Side-chain changes in a minibinder against a DUF2794 protein from Elstera

The target, a DUF2794 domain-containing protein from Elstera, is modelled with this sequence: MTGLIHLSDFRPNRHRVTFNRAELQEILNLYSRRVSRGEWRDYAIDMGNGVAMFSIFRSSFELPLYSIVKRASGRQTDYVLMSGRQKLRQERSLAELLAYLDARALSLVK

The starting design, a 79-residue minibinder, is: MKVYVRYDGEHKEEIKKFLEKNGYSVEINDNGEIVIDMPSDNVEAWILSLDNGWIALFIYDKKEGRAKIFLISKEYLKQ

This is the structural model for those sequences.
């Protein structure tokens, strides 16, 4: 018995935001590349209710190093990059957000 | 309950071994599907092939709206 509250109990399923397979492909291509180079640690990924979130952790830390958030904004979808509690970038294109993250993460490694 | 994963790629036995090491009961059926025995019927699973030869295996709980994602390296797959 889960005890968890489901979105369908409060609202119609149409309000649920998730990453689709193409989006997960794009995110995971970047993530796996960084993990294979030893730059990021593999860690559990969470897609939370109401807001799709992909969190990247450095092993042993409680706070994510980065989070990629997909959210509905009225009739449109946007994507937000978080570092800790700070919003770093917001784009309507996941590809543009990931390009920014890729460039920023490379810079910060040094 | 049985969760069926279609995967057209190679290395199904290595994927099965990976999942077994992670606590899942897994078989490969006559249709070439990877079959995972789950305690619940709210689970879906699928595989994404990644550009670097790695794969991502998703185990998604529809009721909780949460996914566990396993990254399996190409080195592991080619052992």
């Amino acid at each position: 018995m889960t005890g968890l509250i489901h979105l369908s109990d409060f609202r119609p399923n149409r309000h649920r935001v998730t990453f689709n397979r193409a989006e997960l492909q794009e995110i995971l291509n970047l993530y796996s590349r960084r993990v294979s180079r030893g730059e990021w640690r593999d860690y559990a990924i969470d897609m939370g209710n109401g807001v799709a979130m992909f969190s990247i952790f450095r092993s042993s830390f409680e706070l994510p190093l980065y989070s990629i958030v997909k959210r509905a904004s009225g009739r449109q979808t946007d994507y937000v990059l978080m570092s800790g509690r700070q919003k770093l970038r917001q784009e309507r294109s996941l590809a543009e957000l990931l390009a920014y993250l890729d460039a920023r993460a490379l810079s910060l490694v040094k | 309950m049985k969760v069926y994963v279609r995967y057209d790629g190679e290395h199904k036995e290595e994927i099965k071994k990976f999942l077994e090491k992670n606590g899942y009961s897994v078989e490969i059926n006559d249709n070439g599907e990877i079959v995972i025995d789950m305690p619940s019927d709210n689970v879906e699973a699928w595989i994404l092939s990644l550009d670097n030869g790695w794969i991502a295996l998703f185990i998604y709980d529809k009721k909780e709206g949460r996914a566990k994602i396993f990254l399996i390296s190409k080195e592991y797959l080619k052992q």

The site combines a helical face of the target, from R21 to S36, with its strand residues Y43 and I45. Binder strand 4 lies along the helix, with L48 against target L24 and L50 against target L28, while binder S49, D51 and N52 hydrogen-bond to target Q25, N29 and S32. Binder strands 5 and 6 add hydrophobic contacts through W54, F58, I69 and L71. All structures and binding outcomes here are computed, and none comes from an assay. Every change is made in the binder, on the best design so far.

1. The predicted affinity of L50W + I69Y comes out far behind that of the starting design. Binder L50 and I69 rest against target L28 and I45, and with aromatic rings in their place no reliable complex emerges. Crowding is plausible, but this pair cannot show which ring is responsible.

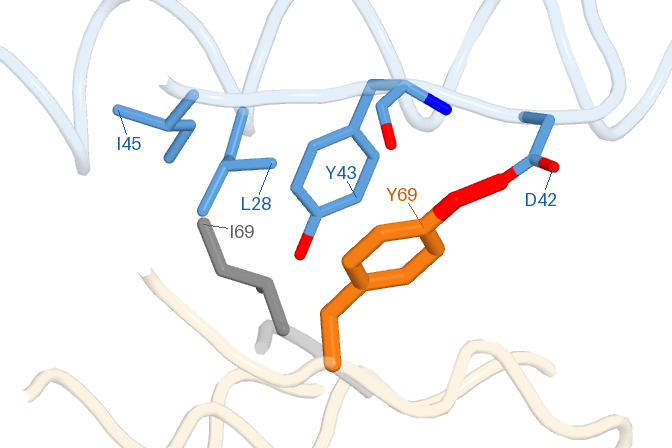
I69Y near target L28, Y43 and I45, with the old side chain gray, the new one orange and target residues blue. Dashes in these pictures mark polar contacts in a single prediction; the text counts only contacts that most of the models share.

2. Swapping in L48I is expected to leave a weaker binder. The binder shifts, and isoleucine meets target R21 and Q25 instead of L24. Branching next to the backbone may keep it from reaching the hydrophobic surface that leucine covers.

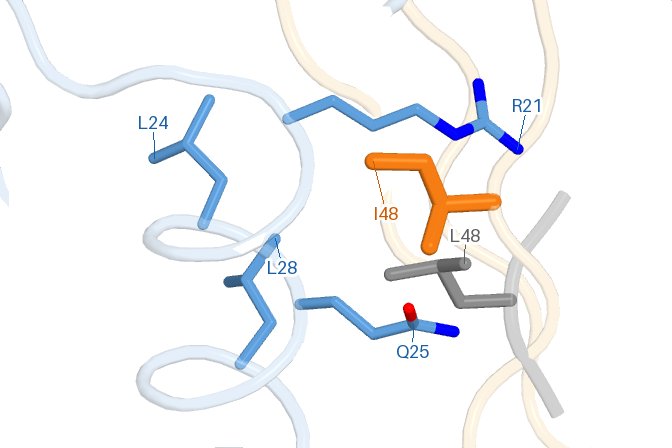
L48I among target R21, L24, Q25 and L28.

3. K63S looks like a step backward in the prediction. Neither residue at this loop position keeps a steady contact with the target, and although binder F18 now meets target G3, the contacts do not explain the loss.

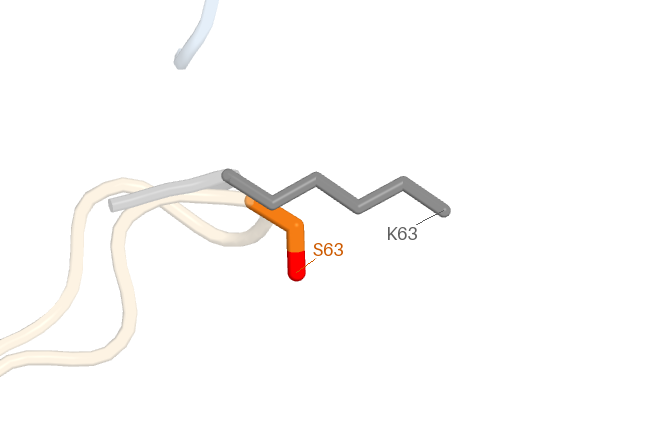
K63S, with the old binder laid onto the new pose and no target residue close enough to draw.

4. After L50F + A67G, the binder is predicted to bind much more loosely. Before, L50 contacts target L28 and A67, on strand 6, grazes target M47; afterward the binder has no dependable placement. The ring may fit poorly against the helix, or glycine may destabilize the strand.

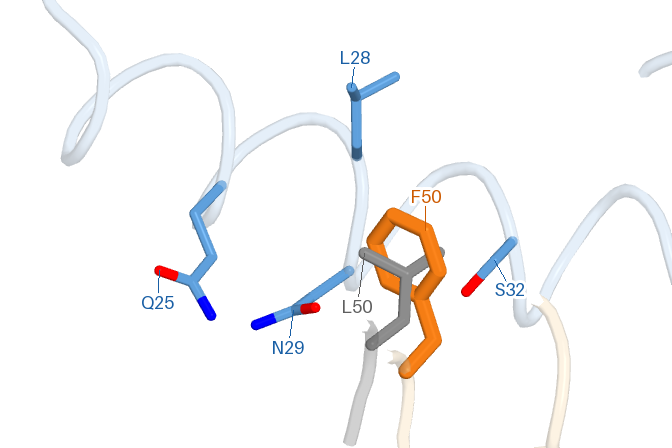
L50F near target Q25, L28, N29 and S32.

5. With I69Y alone, the modelled hold on the target loosens. No credible arrangement replaces the one in which isoleucine meets target I45, suggesting that a rigid ring with a polar tip suits this spot poorly. The drop is smaller than in design 1, so L50W probably adds a cost there.

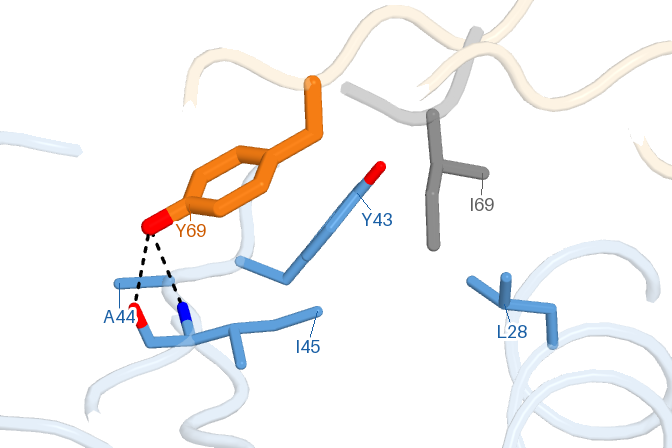
I69Y near target L28, Y43, A44 and I45.

6. When W46I + L48H is present, the predicted hold weakens greatly. On strand 4, W46 only brushes target R21, while L48 covers target L24; the variant's position is unresolved. Polar histidine is a likely poor partner for L24, though its effect cannot be separated from that of W46I.

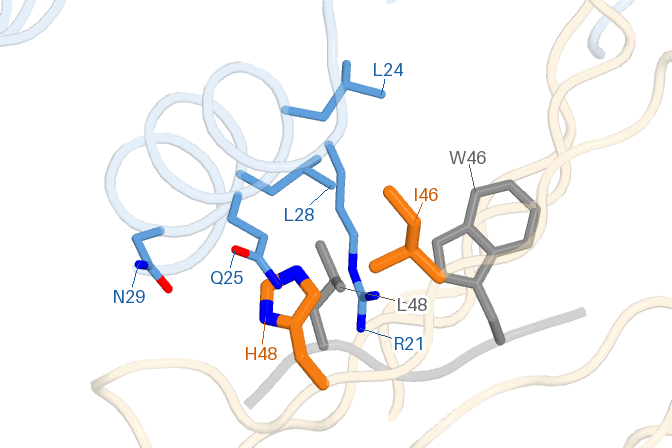
W46I + L48H near target R21, L24, Q25 and L28.

7. The computed affinity of L48V falls behind that of the starting design, and the complex cannot be modelled with confidence. Valine branches like isoleucine and is shorter still, so it probably fails to reach target L24.

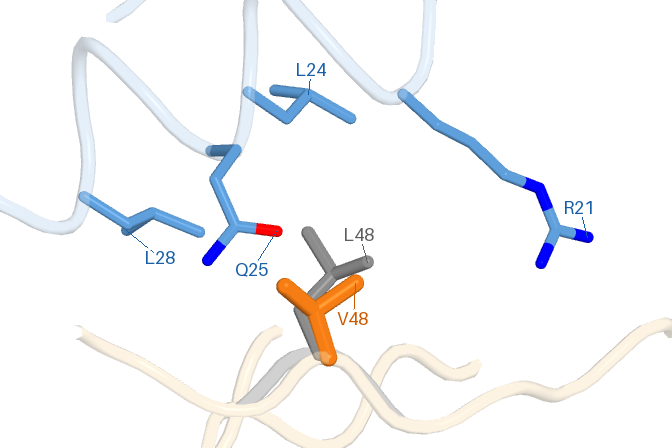
L48V, laid onto the earlier design's pose, near target R21, L24, Q25 and L28.

8. Introducing L50Q + D51H should, by the prediction, leave a far weaker binder. The pair replaces both the leucine against target L28 and the loop aspartate that hydrogen-bonds to target N29, and no reliable pose remains. Either loss could matter.

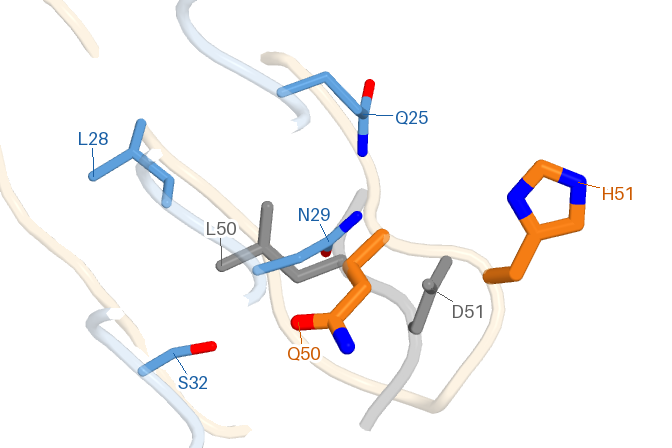
L50Q + D51H, laid onto the earlier design's pose, near target Q25, L28, N29 and S32.

9. N52E + A67M looks like a setback for predicted binding. The original N52 hydrogen-bonds to target S32 and A67 sits lightly by target M47, whereas the variant's contacts are uncertain. Both new side chains are longer and may not fit, but neither is tested alone.

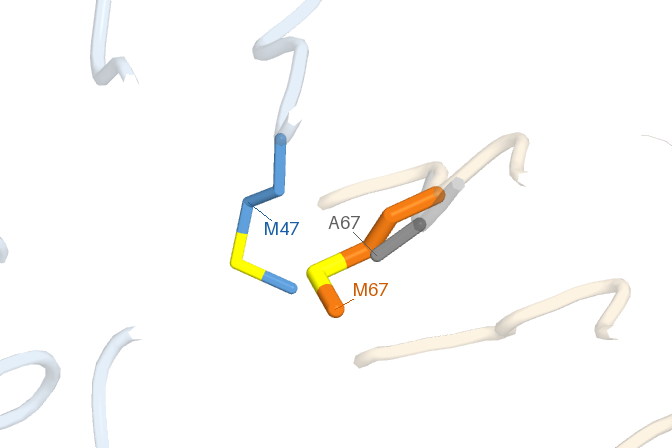
A67M, laid onto the earlier design's pose, beside target M47.

10. After W46Q + I69M, the binder is expected to bind much more tightly, and this becomes the best design so far. Glutamine hydrogen-bonds to target R21, which tryptophan only grazes. Methionine trades the contact with target I45 for target L28, Y31, Y43 and F54, and adds a backbone hydrogen bond to Y43; its flexible chain plausibly enters a pocket that tyrosine cannot. The pose shifts: binder F58 moves from target L28 to I45, and backbone hydrogen bonds join binder I47 to target R21 and binder G65 to target M47. The credit belongs to the pair, and both changes are carried forward.

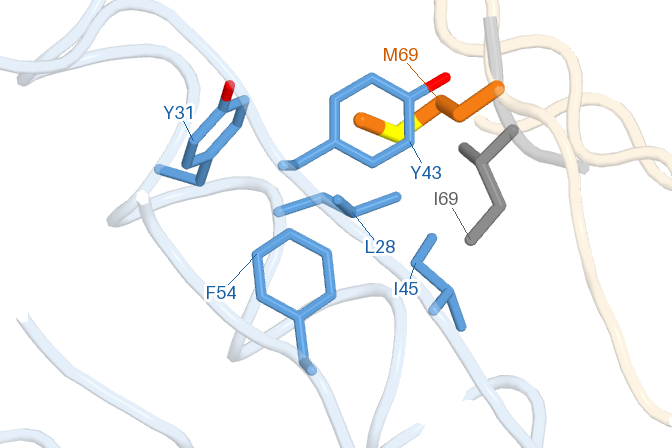
I69M among target L28, Y31, Y43, I45 and F54.

11. With L48S + K68L, the predicted hold loosens sharply relative to design 10. Leucine 48 now lies against target R21, L24 and Q25, whereas serine loses L24 and only skims the others. Binder position 68 grazes target Y43 either way, so the small serine is the likelier cause, although it is not isolated.

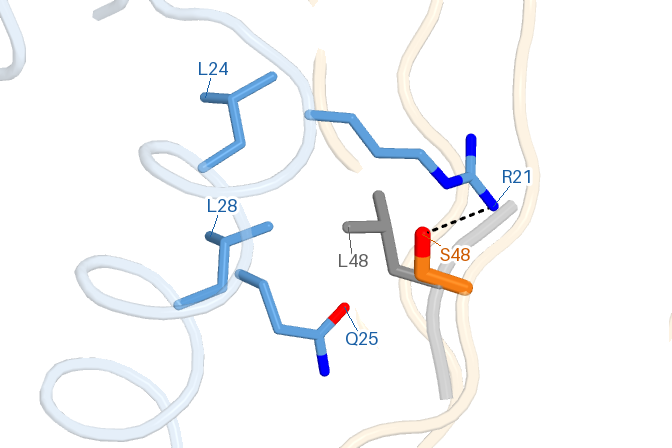
L48S near target R21, L24, Q25 and L28.

12. When L48V is present alongside the changes of design 10, the modelled hold weakens greatly. Valine keeps target Q25 but loses R21 and L24, and binder Q46 loses its hydrogen bond to R21. A short side chain here seems to undermine its neighbor too.

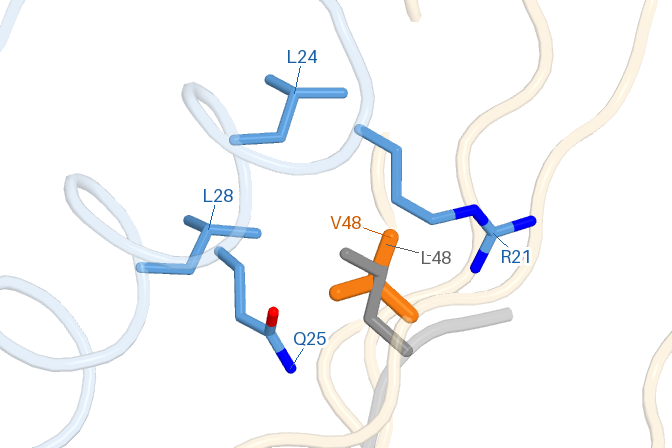
L48V near target R21, L24, Q25 and L28.

13. The predicted affinity of N52Q comes out far behind the best design so far. Glutamine keeps the amide but adds a methylene, and the hydrogen bond to target S32 disappears. Binder W54 and M69 also lose target V35 and F54, respectively, while binder L50 and L71 pick up target N29 and S32. The loop appears to need asparagine's exact reach.

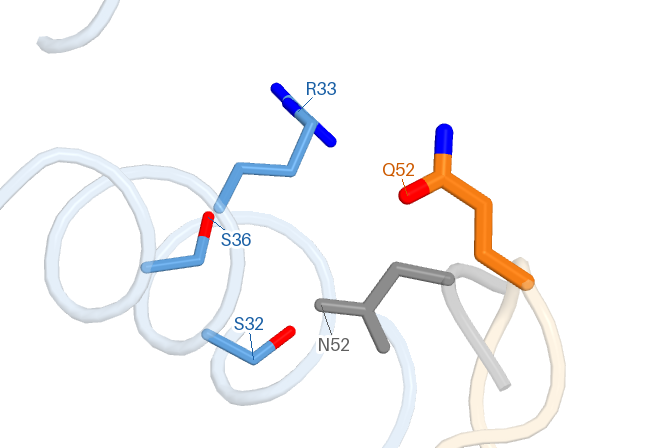
N52Q near target S32, R33 and S36.

14. Swapping in D51E + Y60K is predicted to leave a weaker binder. Glutamate preserves aspartate's bonds to target N29. On strand 5, however, tyrosine rests against target T18 and M47, while lysine only skirts target F19, L24 and M47. The lost ring is the more probable cause, though the pair leaves this open.

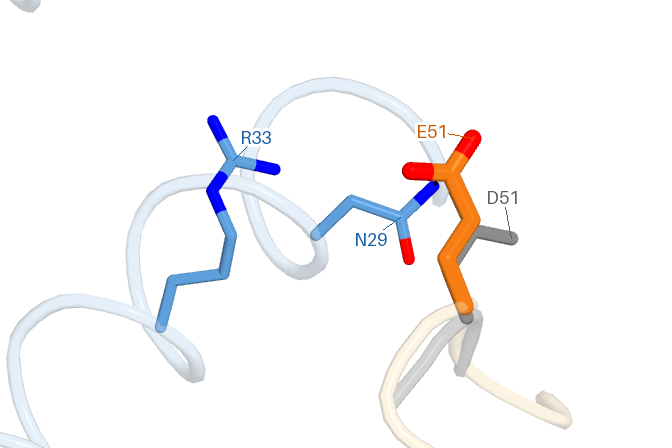
D51E beside target N29 and R33.

15. L50Y + A67M looks like a large step backward in the prediction, with no trustworthy complex. L50 contacts target L28, and in design 10 A67 both touches target I45 and pairs with its backbone. Added bulk at either position could push the binder away.

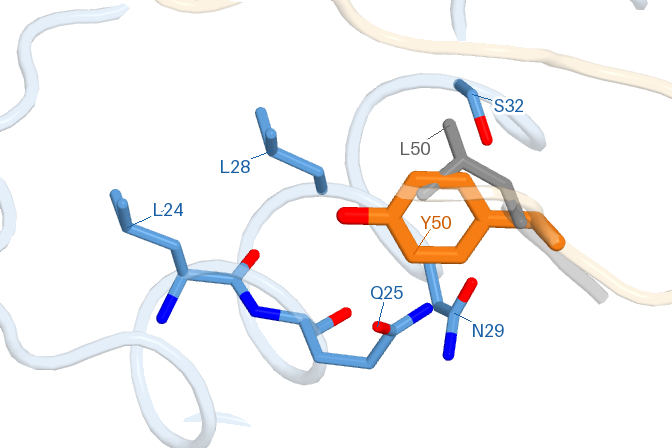
L50Y, laid onto the earlier design's pose, near target L24, L28 and N29.

16. After K62R, the binder is expected to bind about as before, and the change is not kept. Both positively charged side chains make only glancing contact with target R16 from this loop.

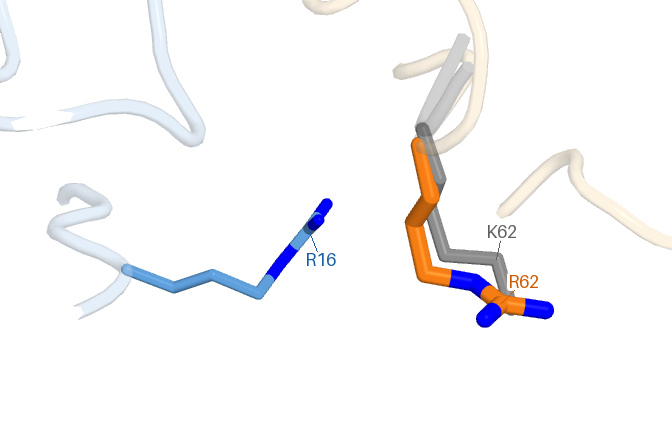
K62R beside target R16.

17. With K62L, the computed hold loosens. Position 62 gains a backbone hydrogen bond to target R16 and binder F58 regains target L28, but binder Q46, L48 and F58 lose target R21, Q25 and M47, respectively. A new bond at the edge apparently does not repay these losses.

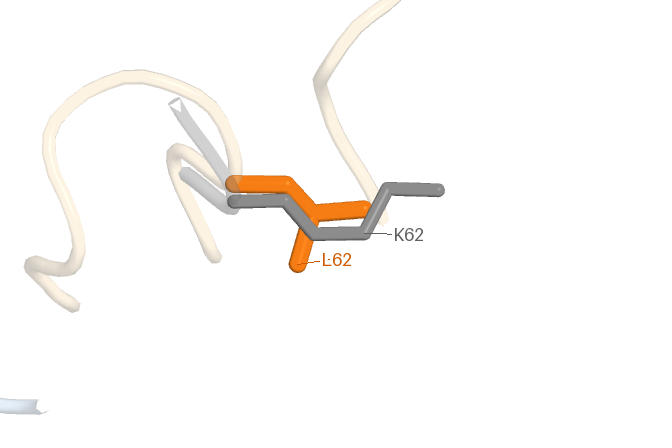
K62L, with no target residue close enough to draw.

18. When L50F + F58V is present, the predicted hold weakens greatly. The binder adopts a different pose, with F50 spanning target L24, Q25 and L28, while V58 meets target F10 instead of L24, I45 and M47. The broader contact at 50 may reflect displacement rather than better fit, and neither change can be blamed alone.

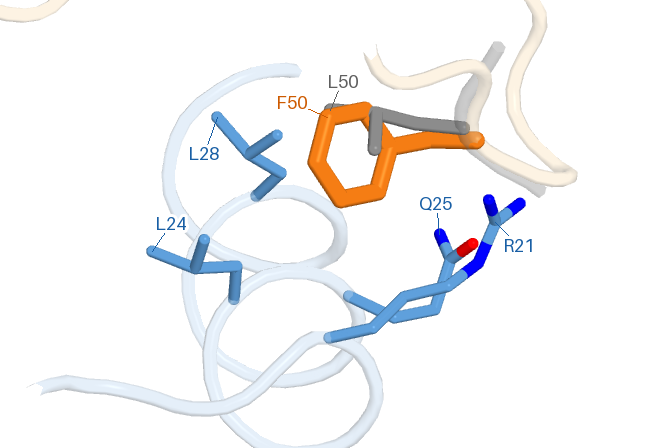
L50F, with the old binder laid onto the new pose, near target R21, L24, Q25 and L28.

19. The predicted affinity of L48F comes out ahead of design 10, and the change is kept. Phenylalanine retains target R21, L24 and Q25 and extends to L28, while binder L71 gains target V35. The larger nonpolar ring appears to fill space that leucine leaves open.

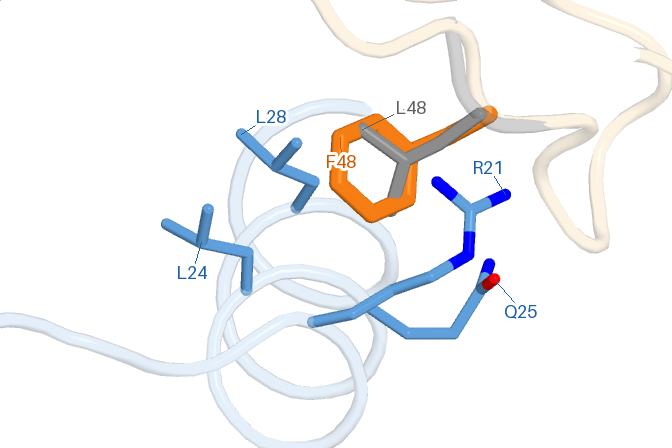
L48F among target R21, L24, Q25 and L28.

The best design overall is design 19, carrying W46Q + L48F + I69M. It has a confidently modelled interface and is predicted to bind far better than the starting design. Its sequence is: MKVYVRYDGEHKEEIKKFLEKNGYSVEINDNGEIVIDMPSDNVEAQIFSLDNGWIALFIYDKKEGRAKMFLISKEYLKQ

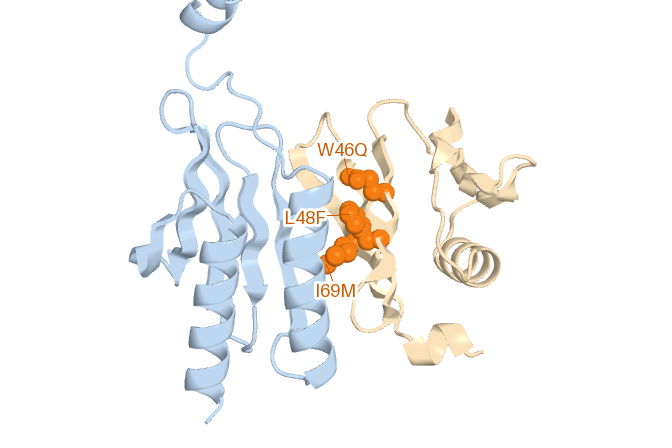
The final complex, with the target pale blue, the binder pale orange and the changed side chains as orange spheres.

The predictions favor a binder that covers the target's hydrophobic surface around L24, L28 and Y31. Binder position 48 does best with a large nonpolar side chain, phenylalanine over leucine, and poorly with isoleucine or valine. Flexible methionine at 69 is favored together with glutamine at 46, which bonds to target R21; tyrosine at 69 is disfavored. Binder L50 and A67 are best left alone, since every replacement fares worse, though always within a pair. The same caveat applies to the rings of binder F58 and Y60 near target M47.

Around this core, the predictions favor retaining binder N52 for target S32 and an acidic residue at 51 for target N29. The final model also has binder G65 and A67 pairing with the backbone of target M47 and I45, a salt bridge from binder R66 to target D46, and binder W54 and L71 against target V35. Even peripheral loops call for care: position 62 accepts arginine but not leucine, and lysine is preferred to serine at 63.